Engineer: This site on a phage tail assembly protein from Fusobacteriaceae mixes acidic side chains, hydrophobic ones and exposed backbone. A binder has to cover it while compensating the polar groups it takes away from water. Our candidate is a nanobody.

The target sequence: MEFKEKNPEGQQKEQKIEINKKKKDYVTVIGGVTTINLKHPIKFNDVDIFEVKMDFNSLNGAKLCEAEVVSQGRYYSPSSEIKFGQAYQAAVGAAAADLPYEAILELKHSDFDILVEVVKGFLLA

The starting binder: QVQLQESGGGLVQAGGSLRLSCAASGSIPNLFGMGWYRQAPGKQREFVAISMNRGTSYAGSVKGRFTISRDNAKNTVYLQMNSLEPEDTAVYYCNVQTRSDQYWGQGTQVTVSA

Folding the sequences together gives this model.
């Protein structure tokens, strides 16, 4: 029974898993709704927002096209692969959360990266 | 013009409950949230709770004790305040948030005695 008690790599593994688990403590998925608990709450028009709840099942083609118009009107991209642009991904996230695009743009780097990564996963699925 | 009518404040002993109401009149295009802020004497106004189109958010100090709800047919937001503590003593302000503007009520006093 040597592998149960003598696994130094297991301890390093558990430490790395614990670190990754801490990052994932900010994201939960329940019933198709993805919630980001913000590491840095945002203030938008003096309203404090502590979480972003995205319901991707609420999106349709019209909302995705509108997200493209909104993001391209602010951050023009000539790329034919707009799906990989974070400006578009943030606009899709805003649409799924029913929040203003401008509010999503107030996210600090770490929260913004989480949001666009979640949205990118949705768009490429 | 959006007009906000707050009610439900008052004096209560610690451990007690109060329910605040705020009715908004007029057309509110592009509404994204209705909520509450509070301001204790000598302190800055602080966030309490908001009911957004997709979910709610609470300040950490009130989470689990306060519950926000909204009646969209009446354009009314409610704040149920349970397990009140003296540090909850403040003027509570209704807040209506649109994409371009925000509106504030005149405030209602909540006083929690020991």
């Amino acid at each position: 029974m040597e592998f149960k008690e003598k696994n130094p790599e297991g301890q390093q593994k558990e430490q790395k898993i614990e670190i990754n688990k801490k990052k994932k403590d900010y994201v939960t998925v329940i019933g198709g709704v993805t919630t980001i608990n913000l590491k840095h709450p945002i203030k938008f028009n003096d309203v404090d927002i502590f979480e972003v709840k995205m319901d991707f099942n609420s999106l349709n083609g019209a909302k995705l096209c509108e997200a493209e118009v909104v993001s391209q009107g602010r951050y023009y991209s000539p790329s034919s692969e707009i799906k990989f642009g974070q400006a578009y991904q943030a606009a899709v996230g805003a649409a799924a959360a029913d929040l203003p695009y401008e509010a999503i743009l107030e996210l600090k780097h770490s929260d913004f990266d989480i949001l666009v990564e979640v949205v990118k996963g949705f768009l490429l699925a | 013009q959006v007009q906000l009518q707050e009610s439900g404040g008052g004096l209560v002993q610690a451990g007690g409950s109060l329910r605040l109401s705020c009715a908004a009149s007029g057309s509110i295009p592009n509404l994204f949230g209705m909520g509450w802020y509070r301001q204790a004497p000598g302190k800055q106004r602080e966030f309490v709770a908001i009911s957004m189109n997709r979910g709610t958010s609470y300040a950490g100090s009130v989470k689990g004790r306060f519950t926000i709800s909204r009646d969209n047919a009446k354009n009314t937001v409610y704040l149920q305040m349970n397990s009140l503590e003296p540090e909850d003593t403040a003027v509570y302000y209704c807040n209506v948030q649109t994409r371009s503007d925000q509106y504030w009520g005149q405030g209602t006093q909540v006083t929690v005695s020991a």

Analyst: Every structure and outcome here is a computed prediction, with no experimental check. Residues are numbered sequentially along each chain, without an antibody numbering scheme. Each round compares one swap in the binder with the incumbent, the best design so far.

Engineer: In CDR1, Phe32 rests against the target's Phe44, Leu99 and Pro100. Would binding be better or worse after changing phenylalanine 32 to glutamate?

Analyst: Worse, by the prediction, and no reliable binding arrangement emerges. A charged carboxylate is probably a poor partner for that hydrophobic patch.

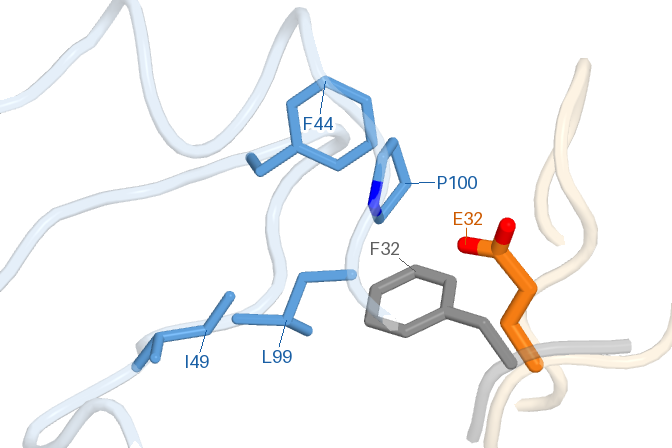
Phenylalanine 32 to glutamate, overlaid on the earlier pose, with the old side chain gray, the new one orange, and target Phe44, Ile49, Leu99 and Pro100 blue. These views use one predicted model apiece and draw its polar contacts as dashes; the description keeps to bonds found in a majority of the models.

Engineer: Gln97 in CDR3 hydrogen-bonds to the side chain and backbone of target Asn45 and touches target Val47. Judge glutamine 97 to threonine: does binding drop?

Analyst: Yes, predicted binding drops, and the binder's placement becomes uncertain. Threonine is likely too short to reach the same partners.

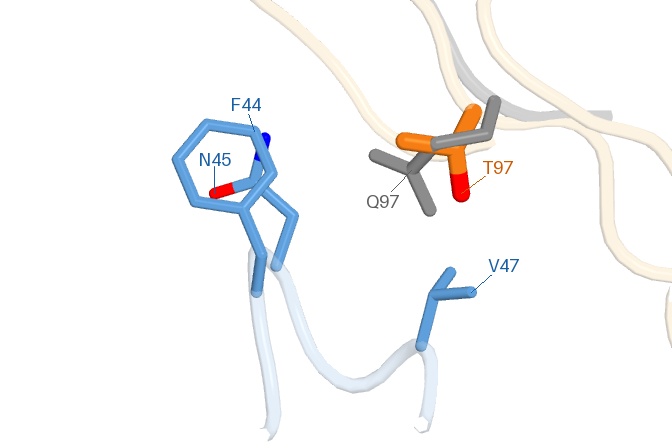
Glutamine 97 to threonine, beside target Phe44, Asn45 and Val47.

Engineer: Asn30 in CDR1 has no lasting contact with the target. Any penalty from asparagine 30 to glycine?

Analyst: None; it's a predicted bonus, and Gly30 joins the incumbent. It makes no lasting contact either, so contacts don't explain the gain. Glycine may let the loop bend more comfortably.

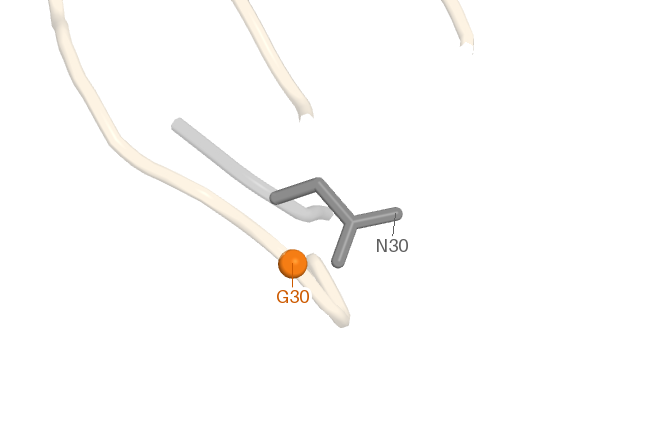
Asparagine 30 to glycine, with no target residue near enough to draw.

Engineer: In this incumbent, Gln102 of CDR3 lies against target Asn45. What does glutamine 102 to proline do to affinity?

Analyst: Raises it in the prediction, so Pro102 is kept. Proline has no persistent target contact, but binder Arg99 now hydrogen-bonds to the backbone of target Leu99 and touches target Pro100. Proline's restricted backbone may steer CDR3 into that position.

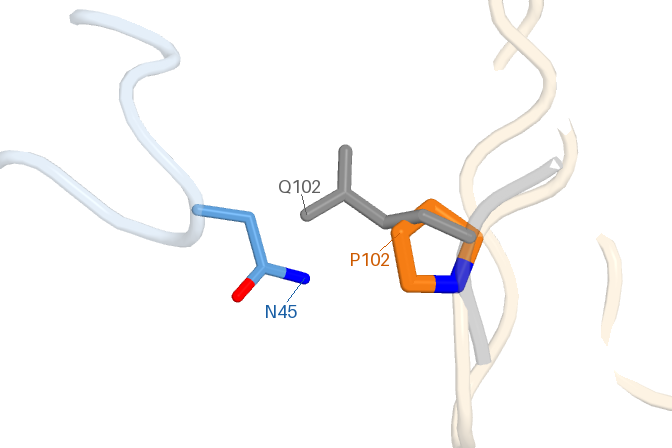
Glutamine 102 to proline, near target Asn45.

Engineer: Besides those contacts, Arg99 forms a salt bridge with target Asp98. Is binding better or worse after arginine 99 to serine?

Analyst: Worse, as modelled. Serine only grazes target Pro100, and binder Met52 loses contact with target Ile49. Arginine's reach and charge both seem useful here.

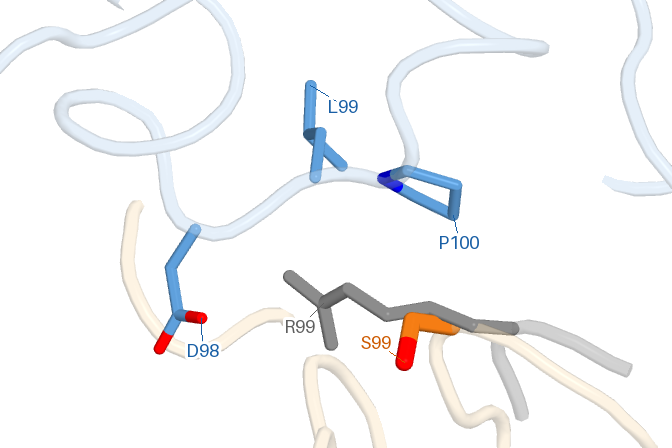
Arginine 99 to serine, with target Asp98, Leu99 and Pro100.

Engineer: Asn53 in CDR2 sits against target Asp98 and hydrogen-bonds to it. Does binding drop with asparagine 53 to isoleucine?

Analyst: Yes, predicted binding drops steeply. Isoleucine still touches Asp98, but its side chain cannot hydrogen-bond, and the salt bridge to that aspartate passes from binder Arg99 to binder Arg54. Covering a carboxylate with hydrocarbon is probably costly.

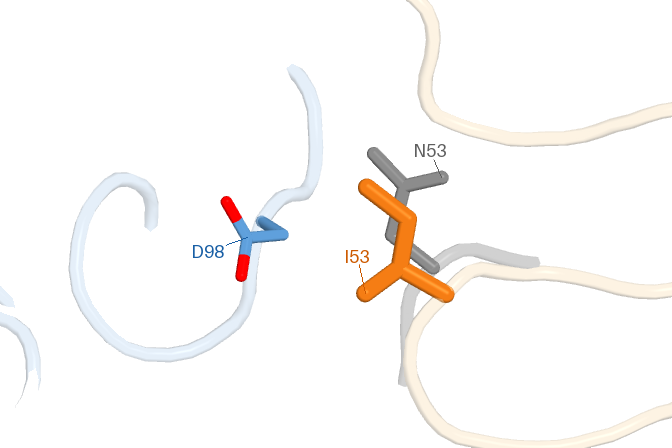
Asparagine 53 to isoleucine, beside target Asp98.

Engineer: Back to Phe32, on the target's Phe44, Leu99 and Pro100. Any penalty from phenylalanine 32 to leucine?

Analyst: Yes, a large computed penalty, with no dependable pose. Hydrophobicity alone seems insufficient, and the patch may need a broad, flat ring.

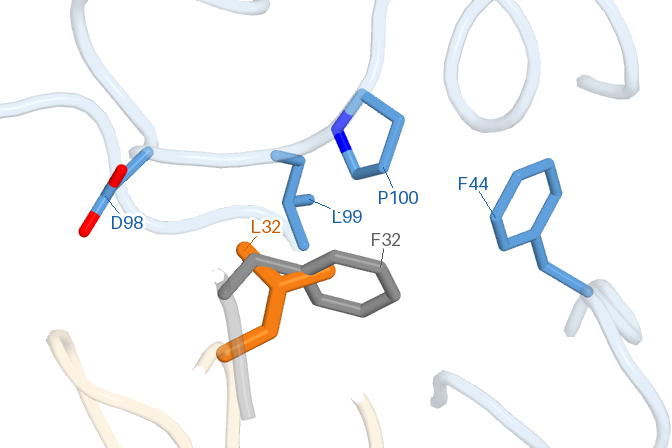
Phenylalanine 32 to leucine, with target Phe44, Asp98, Leu99 and Pro100.

Engineer: The incumbent's Ser57, in CDR2, hydrogen-bonds to the backbone of target Asp48. What does serine 57 to alanine do to affinity?

Analyst: Lowers the expected affinity. Alanine loses that bond and touches target Phe50, and the binder shifts. Its Tyr37 switches backbone partners from target Asn45 to Asp46, its Phe47 moves from target Val47 to Asp48 and Phe50, and its Gln97 loses a hydrogen bond to target Asn45. The small hydroxyl may keep the binder aligned along this strand.

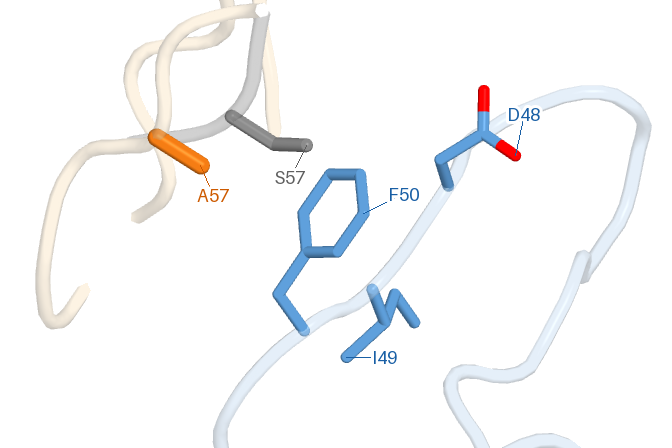
Serine 57 to alanine, alongside target Asp48, Ile49 and Phe50.

Engineer: With Ser57 again bonded to target Asp48, would binding be better or worse after serine 57 to asparagine?

Analyst: Much worse, the prediction says. Asparagine keeps the backbone bond and touches target Phe50. Binder Gln97 gains a bond to the backbone of target Asn45 while binder Tyr37 loses its own, and binder Met52 leaves target Ile49. The extra bulk may disturb the fit, though these contacts hardly explain so large a loss.

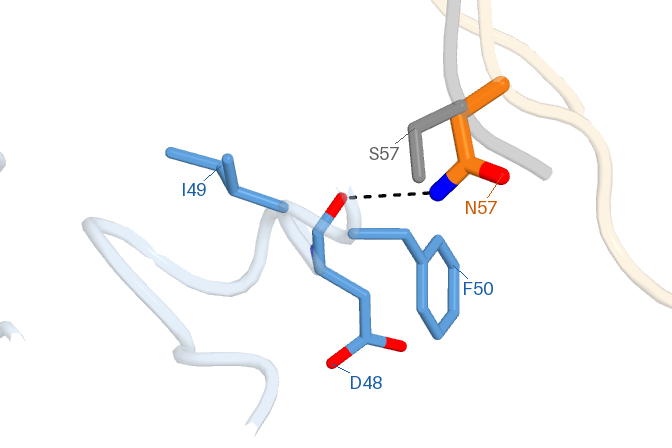
Serine 57 to asparagine, alongside target Asp48, Ile49 and Phe50.

Engineer: Ile50 in CDR2 leans on target Val47. Judge isoleucine 50 to leucine: does binding drop?

Analyst: Yes, modelled binding drops. Leucine still reaches Val47, but the contact between binder Met52 and target Ile49 disappears. Isoleucine's branching close to the backbone may support the local shape better.

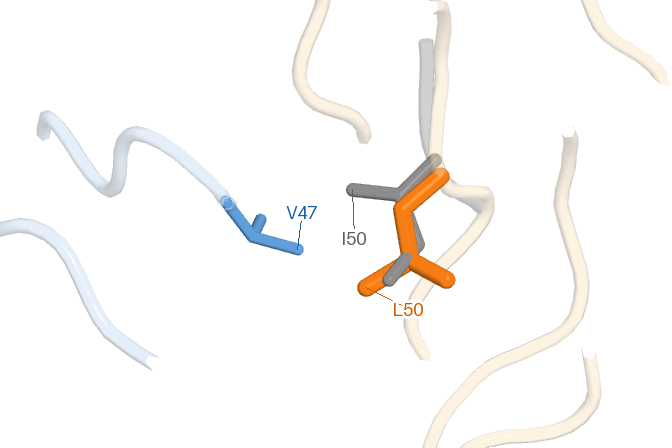
Isoleucine 50 to leucine, next to target Val47.

Engineer: Arg54 in CDR2 has several target partners: a salt bridge with Asp55, hydrogen bonds to Ser58 and the Ala96 backbone, and packing against Lys53 and Ala97. Any penalty from arginine 54 to tyrosine?

Analyst: Yes, a heavy one is predicted, and the binder finds no convincing position. A neutral ring presumably cannot replace that charged network.

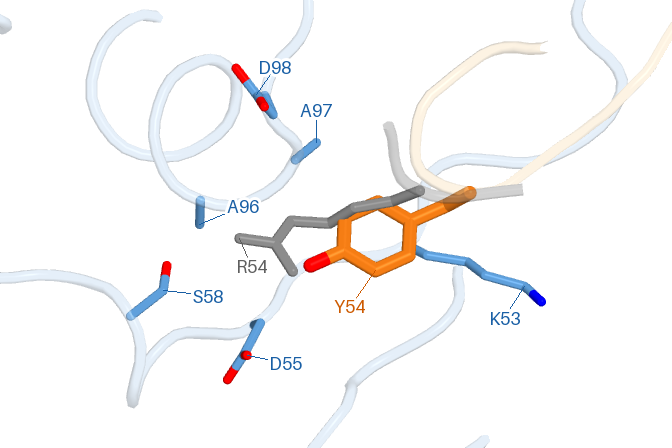
Arginine 54 to tyrosine, among target Lys53, Asp55, Ser58, Ala96 and Ala97.

Engineer: Asn53 hydrogen-bonds to target Asp98. What does asparagine 53 to aspartate do to affinity?

Analyst: Lowers computed affinity sharply, leaving the pose unresolved. The shape is similar, but a hydrogen-bond donor becomes a negative charge that likely repels Asp98. Together with isoleucine, this suggests the donor matters.

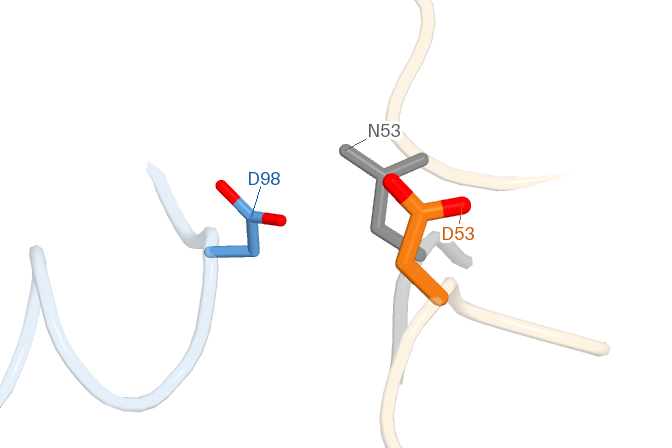
Asparagine 53 to aspartate, beside target Asp98.

Engineer: Phe32 covers target Phe44, Leu99 and Pro100. Better or worse after phenylalanine 32 to serine?

Analyst: Far worse in the prediction, with no trustworthy placement. A small polar side chain probably leaves the hydrophobic patch uncovered.

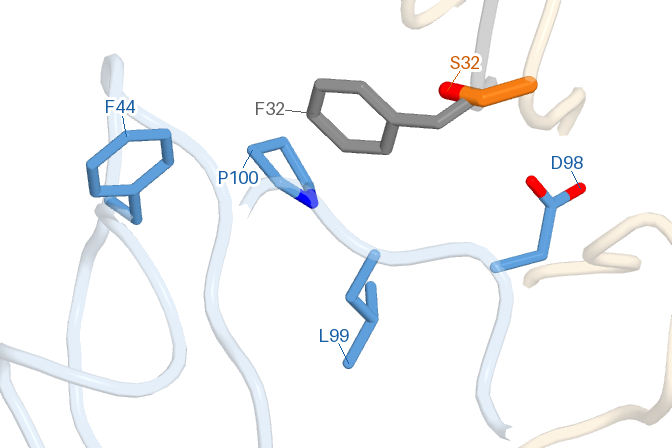
Phenylalanine 32 to serine, with target Phe44, Asp98, Leu99 and Pro100.

Engineer: Arg54 bonds to target Asp55, Ser58 and Ala96. Does binding drop with arginine 54 to lysine?

Analyst: Yes, it is expected to drop. Lysine touches target Asp55, Ala97 and Asp98 without the salt bridge or hydrogen bonds, and binder Tyr37 loses its bond to the backbone of target Asn45. Positive charge alone apparently cannot replace arginine's guanidinium group, which donates hydrogen bonds in several directions.

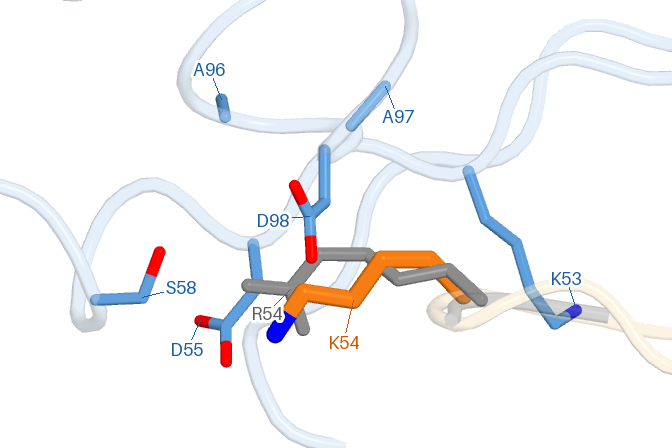
Arginine 54 to lysine, among target Asp55, Ser58, Ala96, Ala97 and Asp98.

Engineer: Starting from that same network around target Asp55, any penalty from arginine 54 to proline?

Analyst: Yes, a severe modelled penalty, and no clear pose. Proline offers neither charge nor donors, and it may also distort CDR2.

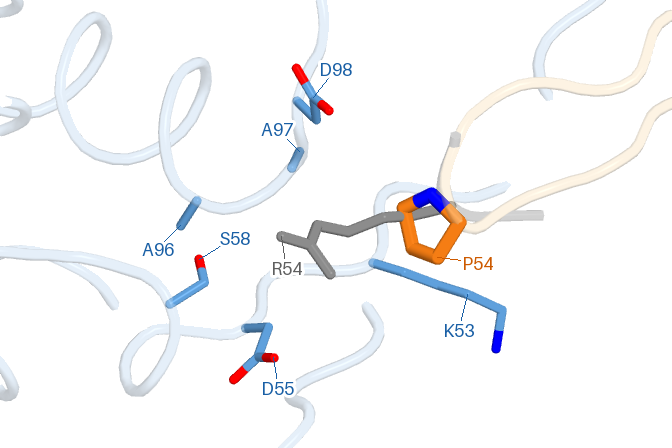
Arginine 54 to proline, overlaid on the earlier pose, with target Lys53, Asp55, Ser58 and Ala96.

Engineer: Ser57 holds the backbone of target Asp48. What does serine 57 to tyrosine do to affinity?

Analyst: Lowers predicted affinity greatly, and the arrangement of the complex becomes doubtful. Both larger replacements fare worse than alanine, which suggests that space beside this strand is tight.

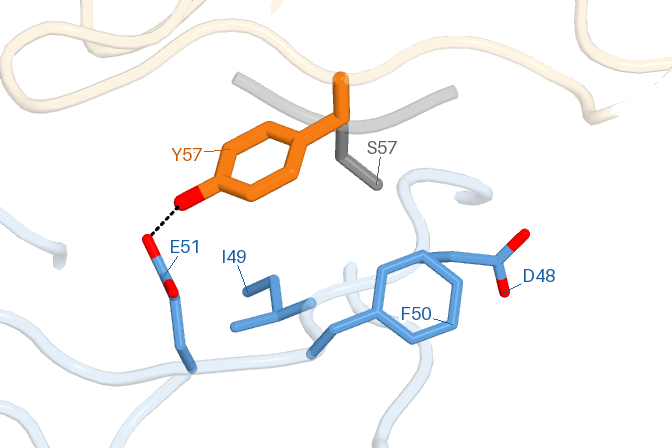
Serine 57 to tyrosine, alongside target Asp48, Ile49, Phe50 and Glu51.

Engineer: Arg54 reaches target Asp55, Ser58 and Ala96. Would binding be better or worse after arginine 54 to histidine?

Analyst: Much worse, as computed, with no reliable placement. Histidine is shorter and mostly neutral, so it probably cannot span those partners.

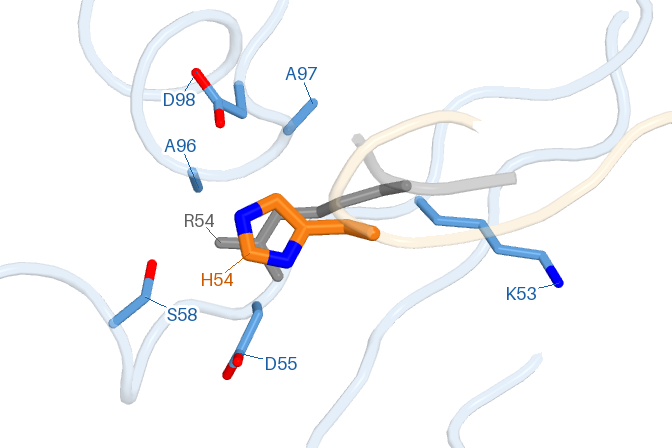
Arginine 54 to histidine, among target Lys53, Asp55, Ser58, Ala96 and Ala97.

Engineer: Phe32 lies on target Phe44, Leu99 and Pro100. Judge phenylalanine 32 to tryptophan: does binding drop?

Analyst: No, predicted binding climbs, and Trp32 enters the incumbent. It keeps those contacts and adds target Val47. Binder Phe47 gains contact with target Asp48, while binder Met52 loses target Ile49, so that pairing seems dispensable. The larger aromatic surface likely covers the patch more fully, which also fits the losses with glutamate, leucine and serine.

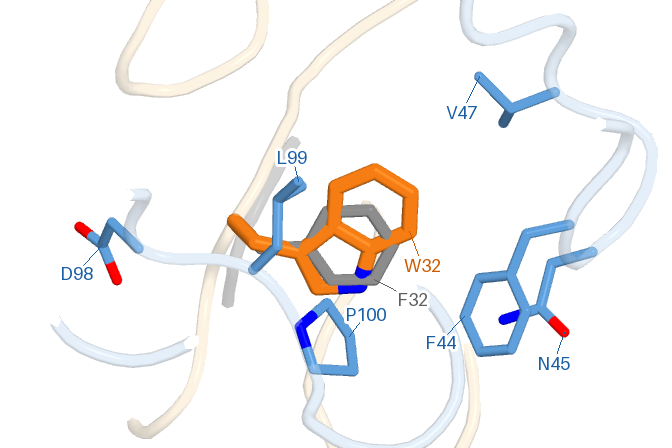
Phenylalanine 32 to tryptophan, with target Phe44, Val47, Leu99 and Pro100.

Engineer: Which design comes out best overall?

Analyst: The one combining asparagine 30 to glycine, glutamine 102 to proline and phenylalanine 32 to tryptophan. It is predicted to bind far better than the starting design, and its interface is modelled with confidence.

Its sequence: QVQLQESGGGLVQAGGSLRLSCAASGSIPGLWGMGWYRQAPGKQREFVAISMNRGTSYAGSVKGRFTISRDNAKNTVYLQMNSLEPEDTAVYYCNVQTRSDPYWGQGTQVTVSA

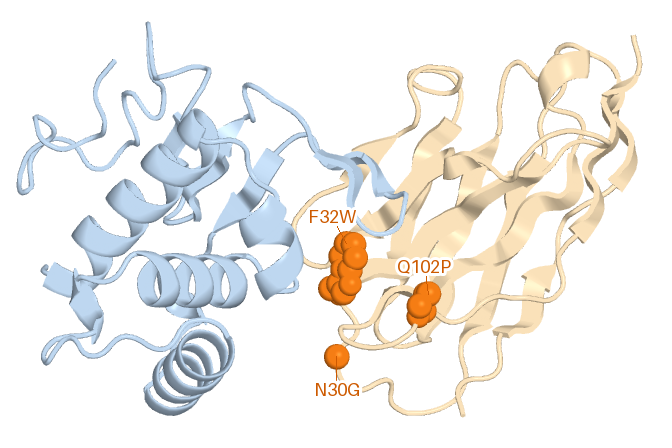
The whole final complex, with the target pale blue, the binder pale orange, and the changes at binder positions 30, 32 and 102 as orange spheres.

Engineer: So what does this target want from a binder?

Analyst: The predictions favor a broad aromatic at binder position 32, with tryptophan the best of those tried, over the target's Phe44, Val47, Leu99 and Pro100. For the acidic surface they favor well-placed donors: binder Arg54 for target Asp55 and its neighbors, and binder Asn53 and Arg99 for target Asp98.

Along the target's stretch from Asn45 to Asp48, they favor the binder's small Ser57 hydroxyl, branched Ile50 and long, polar Gln97. The framework's Tyr37 and Phe47 also make contact there, though no swap tests them. Binder Gly30 and Pro102 appear to help indirectly, perhaps through loop shape.

They disfavor losing the ring at 32, placing hydrocarbon or negative charge at 53, adding bulk or removing the hydroxyl at 57, and shortening 97 or 99. Even conservative swaps, such as lysine at 54 or leucine at 50, carry a predicted cost, so a side chain's geometry appears to matter here as well as its chemical class.